The target is an acetyltransferase from Pirellulaceae.

Target sequence: MMARQHCHMVNTTEPRAAKLRCSILKELFGSGGDSVWLEPPFRCDNGTNIYLGEKVYFNFDCVILDVCEVRIGNKVFIAPGVHIYAATHPLDAN

Starting binder: GINLKSIGLILNLDEKTAILILSYKKDGKDKVKPYTTDLKKNPVLFQFDDEFGPEFAKKVNAFVLKMLKSDDFKVVIKIYKQLTSYINKELN

Predicted complex (target, then binder):
Amino acid sequence: MMARQHCHMVNTTEPRAAKLRCSILKELFGSGGDSVWLEPPFRCDNGTNIYLGEKVYFNFDCVILDVCEVRIGNKVFIAPGVHIYAATHPLDAN
Amino acid sequence: GINLKSIGLILNLDEKTAILILSYKKDGKDKVKPYTTDLKKNPVLFQFDDEFGPEFAKKVNAFVLKMLKSDDFKVVIKIYKQLTSYINKELN
Repeated sequence: MMARQHCHMVNTTEPRAAKLRCSILKELFGSGGDSVWLEPPFRCDNGTNIYLGEKVYFNFDCVILDVCEVRIGNKVFIAPGVHIYAATHPLDAN
Repeated sequence: GINLKSIGLILNLDEKTAILILSYKKDGKDKVKPYTTDLKKNPVLFQFDDEFGPEFAKKVNAFVLKMLKSDDFKVVIKIYKQLTSYINKELN
């Protein structure tokens, strides 16, 4: 429920409201939300199983199904439309 | 021919690693091809399948190398737009 609420808030922000999105994501993600830059829309299952390093960038249309932990390092650029599935070996899913 | 469906890209500017995923249709069949590189372990960039040709490989690898050598996401975003424009033009 919290992930659905937080993603909705992120996905309805004004285009230039990056600091607002970051503050919402700080409460959603397990870590790293205080320095994340994310372009909406974004979807995830839990949010709290997503652990980011510093200065991670998500472009629009990203999806993370964090049924299990997802750990993303520092200074990572994630292009539009990237899907990460942490329930079924996401690297094996292509 | 080849009809591009999507491009996935993940760059780690700290570790100098890249994952490029090309999703496309060839001869009526859907294909998903992941390419990975790690400049700290191996200076060889992506080795593309033969269906993409050597000029495509050269151009795409040059874009990816530029992005990995950058420490600034503003630069990365600019080069990413150039990369996707090139790939869309060549594969559609």

All the structures and binding outcomes here were computed rather than measured.

We began with Asp14Asn+Phe73Leu+Tyr80Phe. The binder's loop residue Asp14 touched target Lys75. From its second helix, Phe73 nestled among target Lys55, Tyr57, Lys75, Val76 and Phe77, while Tyr80 covered target Phe77, Ala79 and Pro80. This variant was predicted to bind far worse, so we kept the starting design. It could not be placed reliably, perhaps because leucine underfilled the Phe73 site, though any of the three mutations could have contributed.

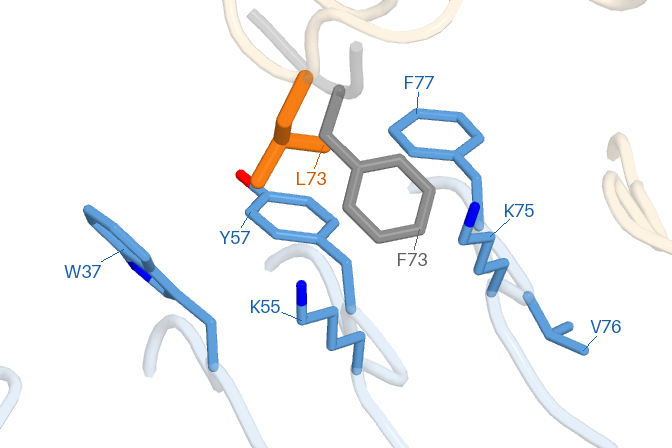
Phe73Leu, overlaid on the earlier pose, with the old side chain gray, the new one orange and target residues, including Tyr57 and Phe77, blue. Only one of the repeated predictions is pictured each time, with dashes for its possible hydrogen bonds; a bond that most other predictions lack is treated as absent in the text.

Next came Leu13Ile+Phe73Ala+Tyr80Asn, changing both aromatics and the loop residue Leu13, whose backbone hydrogen-bonded to that of target Lys75. The binder was now expected to bind far less readily. No dependable pose emerged, plausibly because losing both rings removed much of the helix's contact surface.

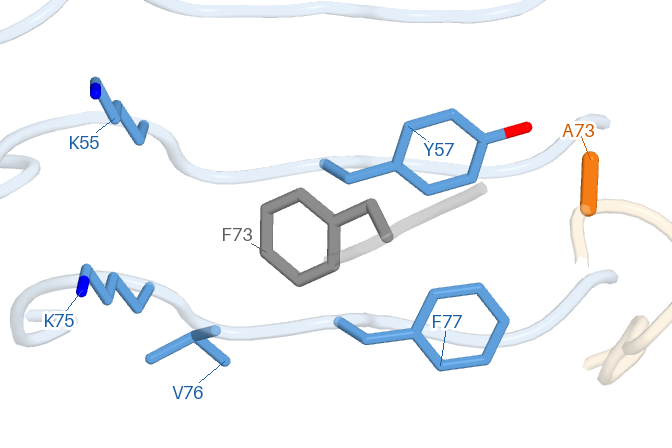
Phe73Ala, overlaid on the earlier pose, near target Lys55, Tyr57 and Phe77.

In Ile10Tyr+Val76Tyr, the binder's first strand gave up Ile10, which leaned on target Ile78 and Val82, and its second helix gave up Val76, which touched target Phe77. When these mutations were introduced, predicted binding declined sharply. The pose was uncertain; tyrosine may have been too bulky at either site.

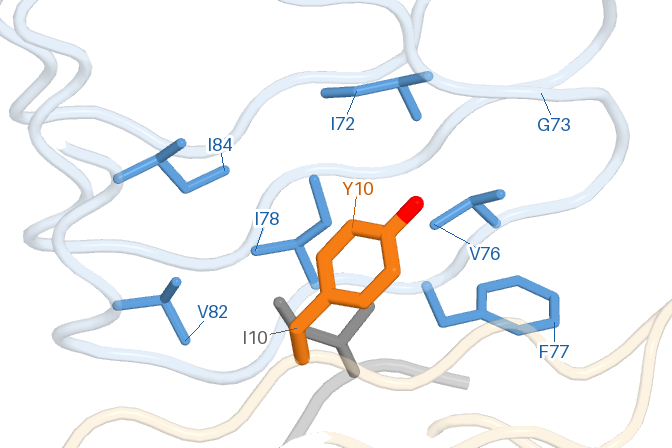
Ile10Tyr beside target Ile78, Val82 and Ile84.

Leu9Phe+Leu13Asp replaced two residues that bonded backbone to backbone, strand residue Leu9 with target Ala79 and Leu13 with target Lys75. With this pair, modelled engagement was roughly preserved, and the starting design stayed. Both bonds survived, while Phe9 added contact with target Phe77 and Ala79, and Asp13 with Lys75. The backbone seemed to matter more here than the side chains.

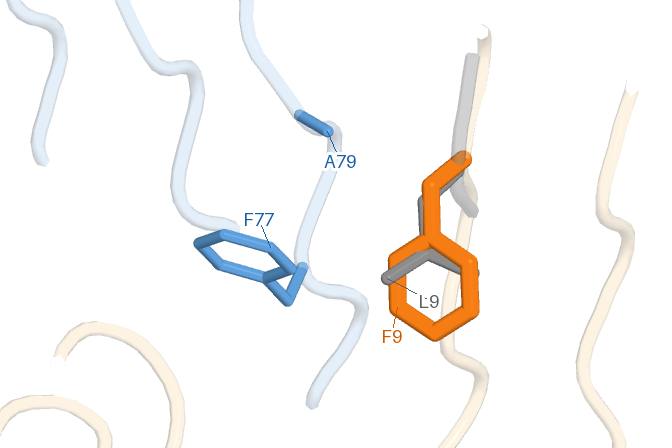
Leu9Phe beside target Phe77 and Ala79.

We then tried Leu13Asn+Asp14Pro, at the two loop residues that met target Lys75. Predicted affinity went far down. There was no trustworthy pose to inspect, but proline restricts the backbone and may have bent the loop away from its hydrogen bond.

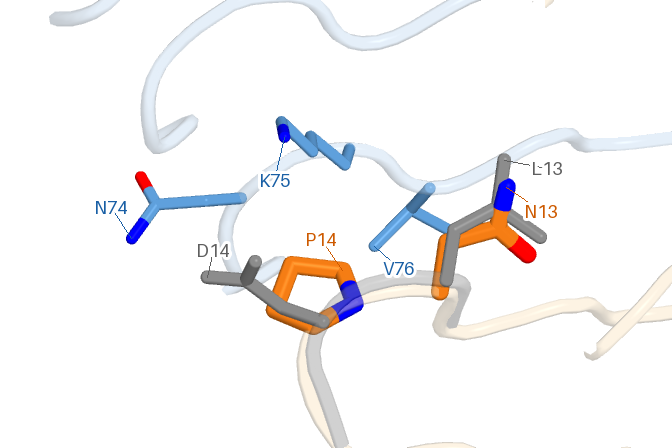
Leu13Asn+Asp14Pro, overlaid on the earlier pose, near target Asn74, Lys75 and Val76.

Leu9Gln+Leu11Ala+Phe73Ile revisited the bond to target Ala79 and the Phe73 site, and added strand residue Leu11, which both hydrogen-bonded to and rested against target Phe77. This interface was predicted to bind worse. The backbone bonds held, but Ala11 lost the packing and Ile73 reached only Phe77. The binder shifted, its N-terminal end meeting target Tyr85 and Ala86 as Tyr80 left target Pro80. Thinner hydrophobic packing was the likely cost.

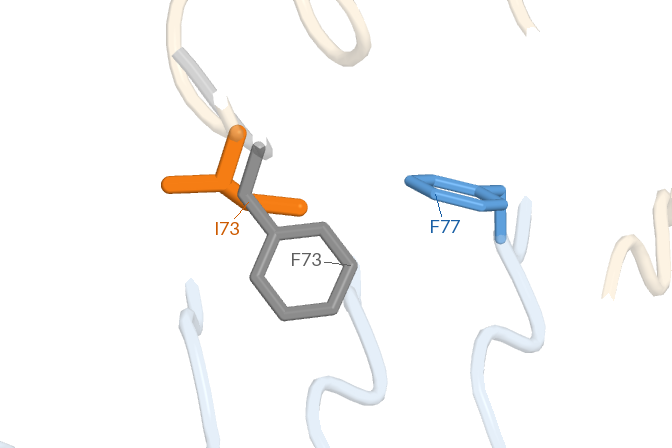
Phe73Ile beside target Phe77, with the old binder overlaid on the new pose.

The next step was Asn12Glu+Phe73Gly, at a strand residue and a helix residue that both touched target Val76. The binder was now predicted to bind much less readily. Its placement was unresolved. Glycine would have emptied the ring's site and could have loosened the helix, although the glutamate was not tested alone.

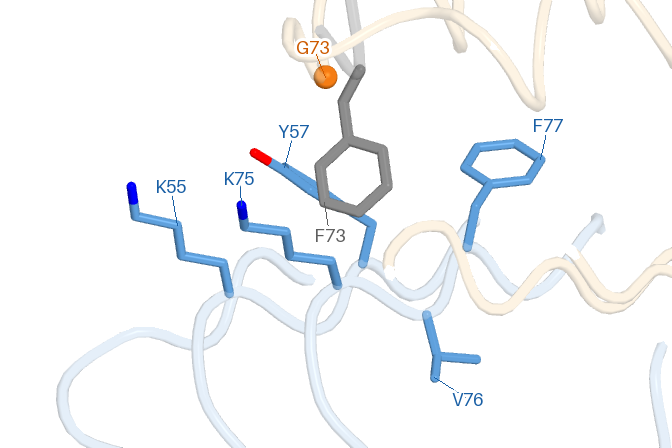
Phe73Gly among target Tyr57, Val76 and Phe77.

Leu13Asn+Tyr80Trp altered the loop at target Lys75 and the ring over target Phe77, Ala79 and Pro80. With these introduced, computed binding fell steeply. No clear pose was found. Tryptophan may have been too large, but Asn13, which also appeared in the earlier loop variant, remained a suspect.

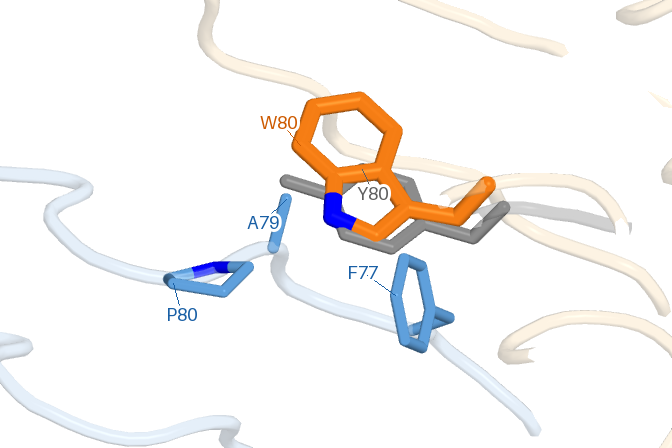
Tyr80Trp beside target Phe77, Ala79 and Pro80.

Leu11Tyr+Val76Ile enlarged two binder side chains that lay against target Phe77. Once the binder took them on, its predicted engagement was severely impaired. Without a reliable structure, crowding around that target ring was only a reasonable guess.

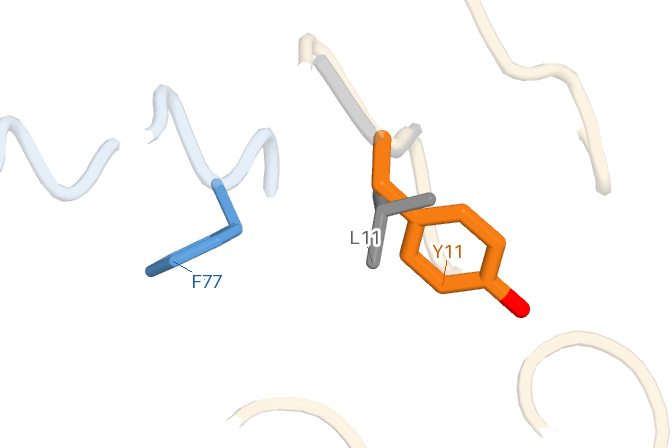
Leu11Tyr beside target Phe77.

Leu9Gly+Leu13Gln+Phe73Tyr changed the backbone partners of target Ala79 and Lys75, and added a hydroxyl to the ring beside target Tyr57. This variant was computed to bind worse. Both backbone bonds remained, and Gln13 gained contact with target Phe77 as Tyr80 lost it. Tyr73 touched only target Trp37 and Phe77, suggesting that the hydroxyl fitted the original site poorly, though glycine may also have loosened the strand.

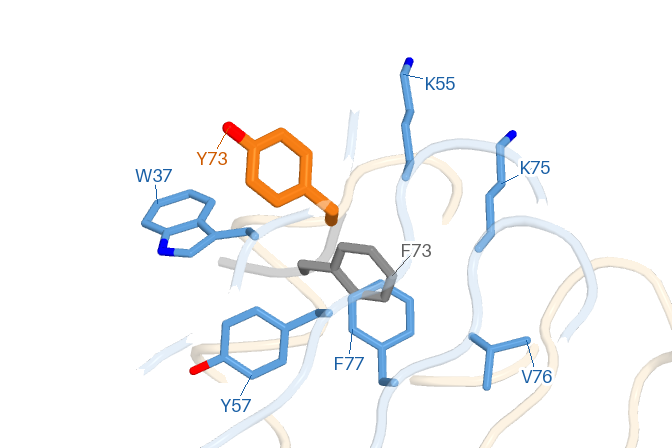
Phe73Tyr among target Trp37, Tyr57 and Phe77.

Leu13Ile+Phe73Pro again changed the loop's link to target Lys75 and the ring by target Tyr57 and Phe77. The binder was expected to bind far less readily. Ile13 kept its backbone bond, whereas Pro73 made no lasting contact, which pointed to the missing ring as the likelier cause.

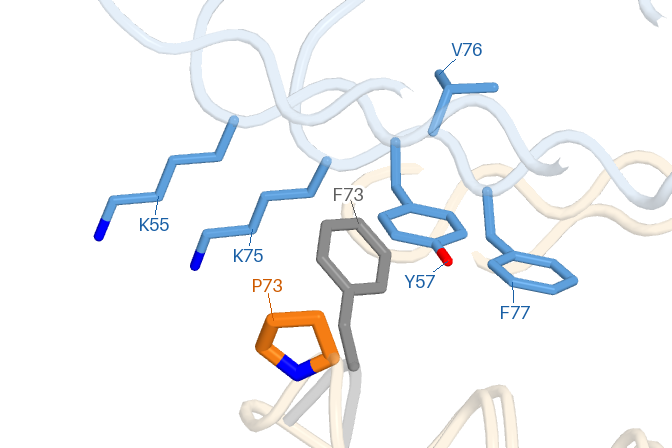
Phe73Pro near target Lys55, Tyr57 and Phe77.

In Ile7Gln+Asp14Glu, the old strand residue Ile7 only grazed target Pro80, and Asp14 lay against target Lys75. When these were introduced, predicted binding improved, making this the best design so far. Gln7 still only brushed Pro80, but Glu14 kept Lys75 and also touched and hydrogen-bonded to target Asn74. Binder Lys74 met target Trp37 as well. Glutamate's longer reach may have helped, though neither mutation was tested alone.

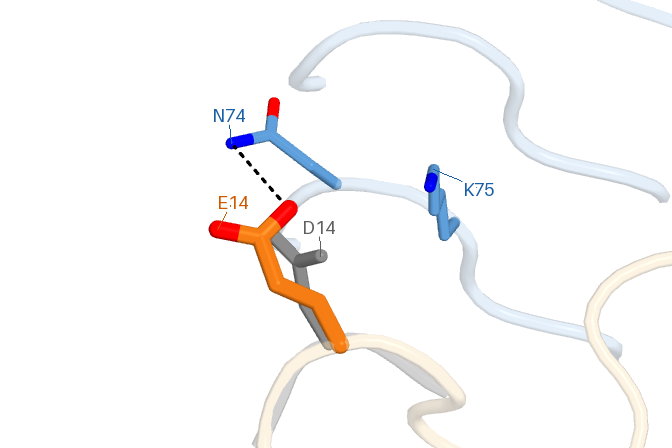
Asp14Glu beside target Asn74 and Lys75.

Onto that design went Pro54Lys+Val76Phe+Tyr80Phe. Pro54, in the binder's first helix, had no persistent target contact; its Val76 and Tyr80 both met target Phe77. Predicted affinity dropped a long way. The pose was indeterminate. As with tyrosine earlier, a ring at binder position 76 may have crowded the interface, and losing the Tyr80 hydroxyl could also have mattered.

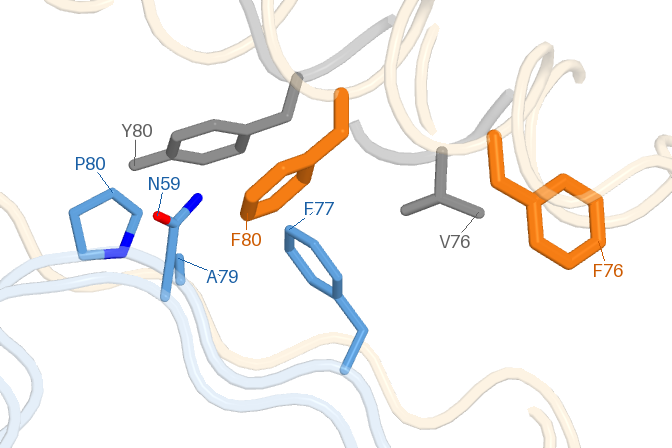
Val76Phe+Tyr80Phe, overlaid on the earlier pose, near target Phe77, Ala79 and Pro80.

Gln7Arg+Leu9Met+Tyr80Leu changed three residues gathered around target Ala79 and Pro80. The resulting interface was predicted to bind worse. Arg7 skimmed target Gly81, Met9 kept the backbone bond, and Leu80 touched target Phe77 and Ala79 but missed Pro80. The pose moved, bringing new contacts that included a salt bridge from binder Lys81 to target Glu39. These apparently did not make up for Leu11 slipping off target Phe77, and Phe73 off target Tyr57 and Val76.

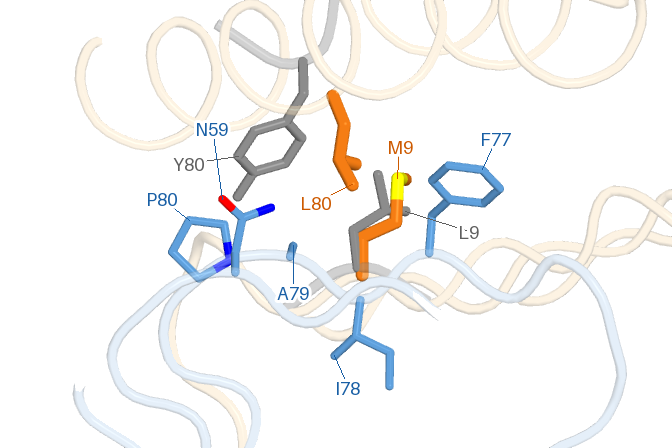
Leu9Met+Tyr80Leu near target Phe77, Ala79 and Pro80.

Ser23Asp+Pro34Thr+Val76Pro involved residues in the binder's second and third strands, neither in regular contact with the target, and the helix valine against target Phe77. With these, modelled engagement was enhanced, and this became the best design so far. Pro76 still touched Phe77, while Asp23 and Thr34 stayed off the interface. Binder Asn12 now met target Asn94 and hydrogen-bonded to its backbone, and binder Lys74 left target Trp37. Compact proline may have seated the helix better, but the contacts did not reveal which mutation helped.

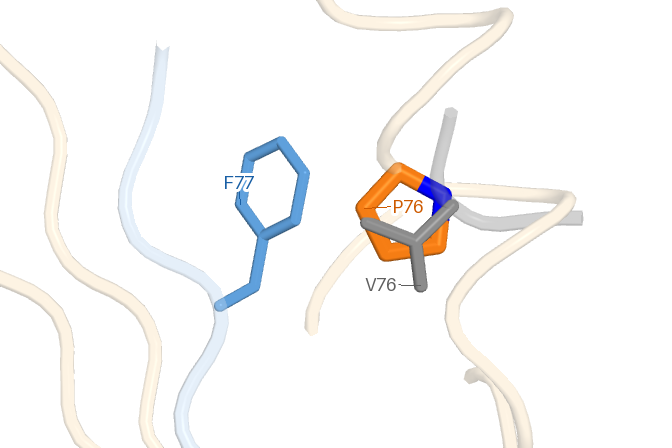
Val76Pro beside target Phe77.

From there we tried Glu55Asp+Tyr80Glu+Ser85Asp. Of these helix residues, only Tyr80 held the target steadily, by then at Ala79 and Pro80. Predicted affinity went sharply down, and the mutations were discarded. In a shifted pose, Glu80 formed salt bridges with target Lys55 and Lys75, while Phe73 lost both lysines and Tyr57 and moved to target Ala79. The new charge may have drawn the helix out of its hydrophobic seat.

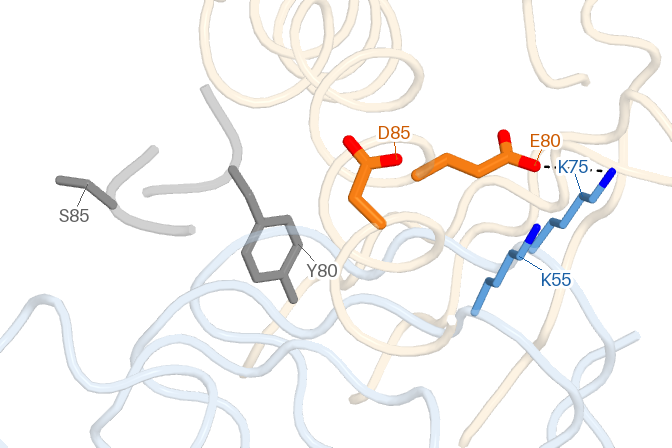
Tyr80Glu+Ser85Asp with target Lys55 and Lys75, the old binder overlaid on the new pose.

The best design overall carried Ile7Gln+Asp14Glu+Ser23Asp+Pro34Thr+Val76Pro. Its interface was modelled with confidence, and it was predicted to bind far better than the start.

Final binder: GINLKSQGLILNLEEKTAILILDYKKDGKDKVKTYTTDLKKNPVLFQFDDEFGPEFAKKVNAFVLKMLKSDDFKVPIKIYKQLTSYINKELN

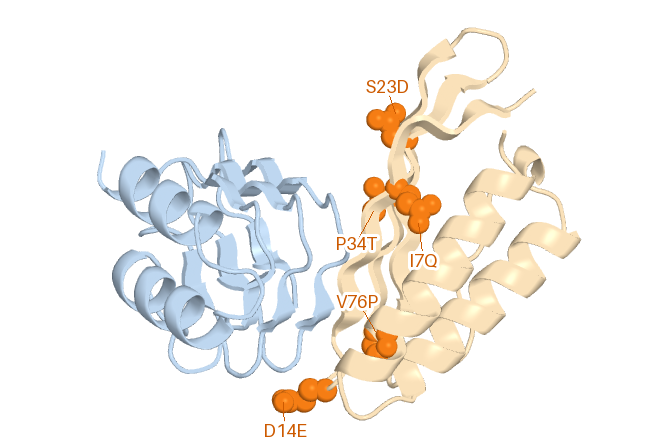
The final complex, with the target pale blue, the binder pale orange and the mutated side chains as orange spheres.

So what did this target want? The predictions favored a binder whose backbone at positions 9, 11 and 13 paired with target Ala79, Phe77 and Lys75. Side chains at 9 and 13 had some freedom, while the best designs kept medium-sized hydrophobics at Ile10 and Leu11. Polar residues suited the edge: binder Asn12 and Thr17 bonded to the backbone of target Asn94, and Glu14 lay against target Lys75, although its bond to Asn74 was absent from the final model.

On the binder's helix, the predictions favored phenylalanine at 73, a compact residue such as proline at 76, Ile77 against target Tyr57 and Phe77, and tyrosine at 80 over target Ala79 and Pro80. Every variant that replaced Phe73 or Tyr80 fared worse, though always alongside other mutations. With the same caution, the predictions argued against aromatic bulk at binder positions 10, 11 and 76, proline at 14, and salt bridges gained at the expense of hydrophobic packing.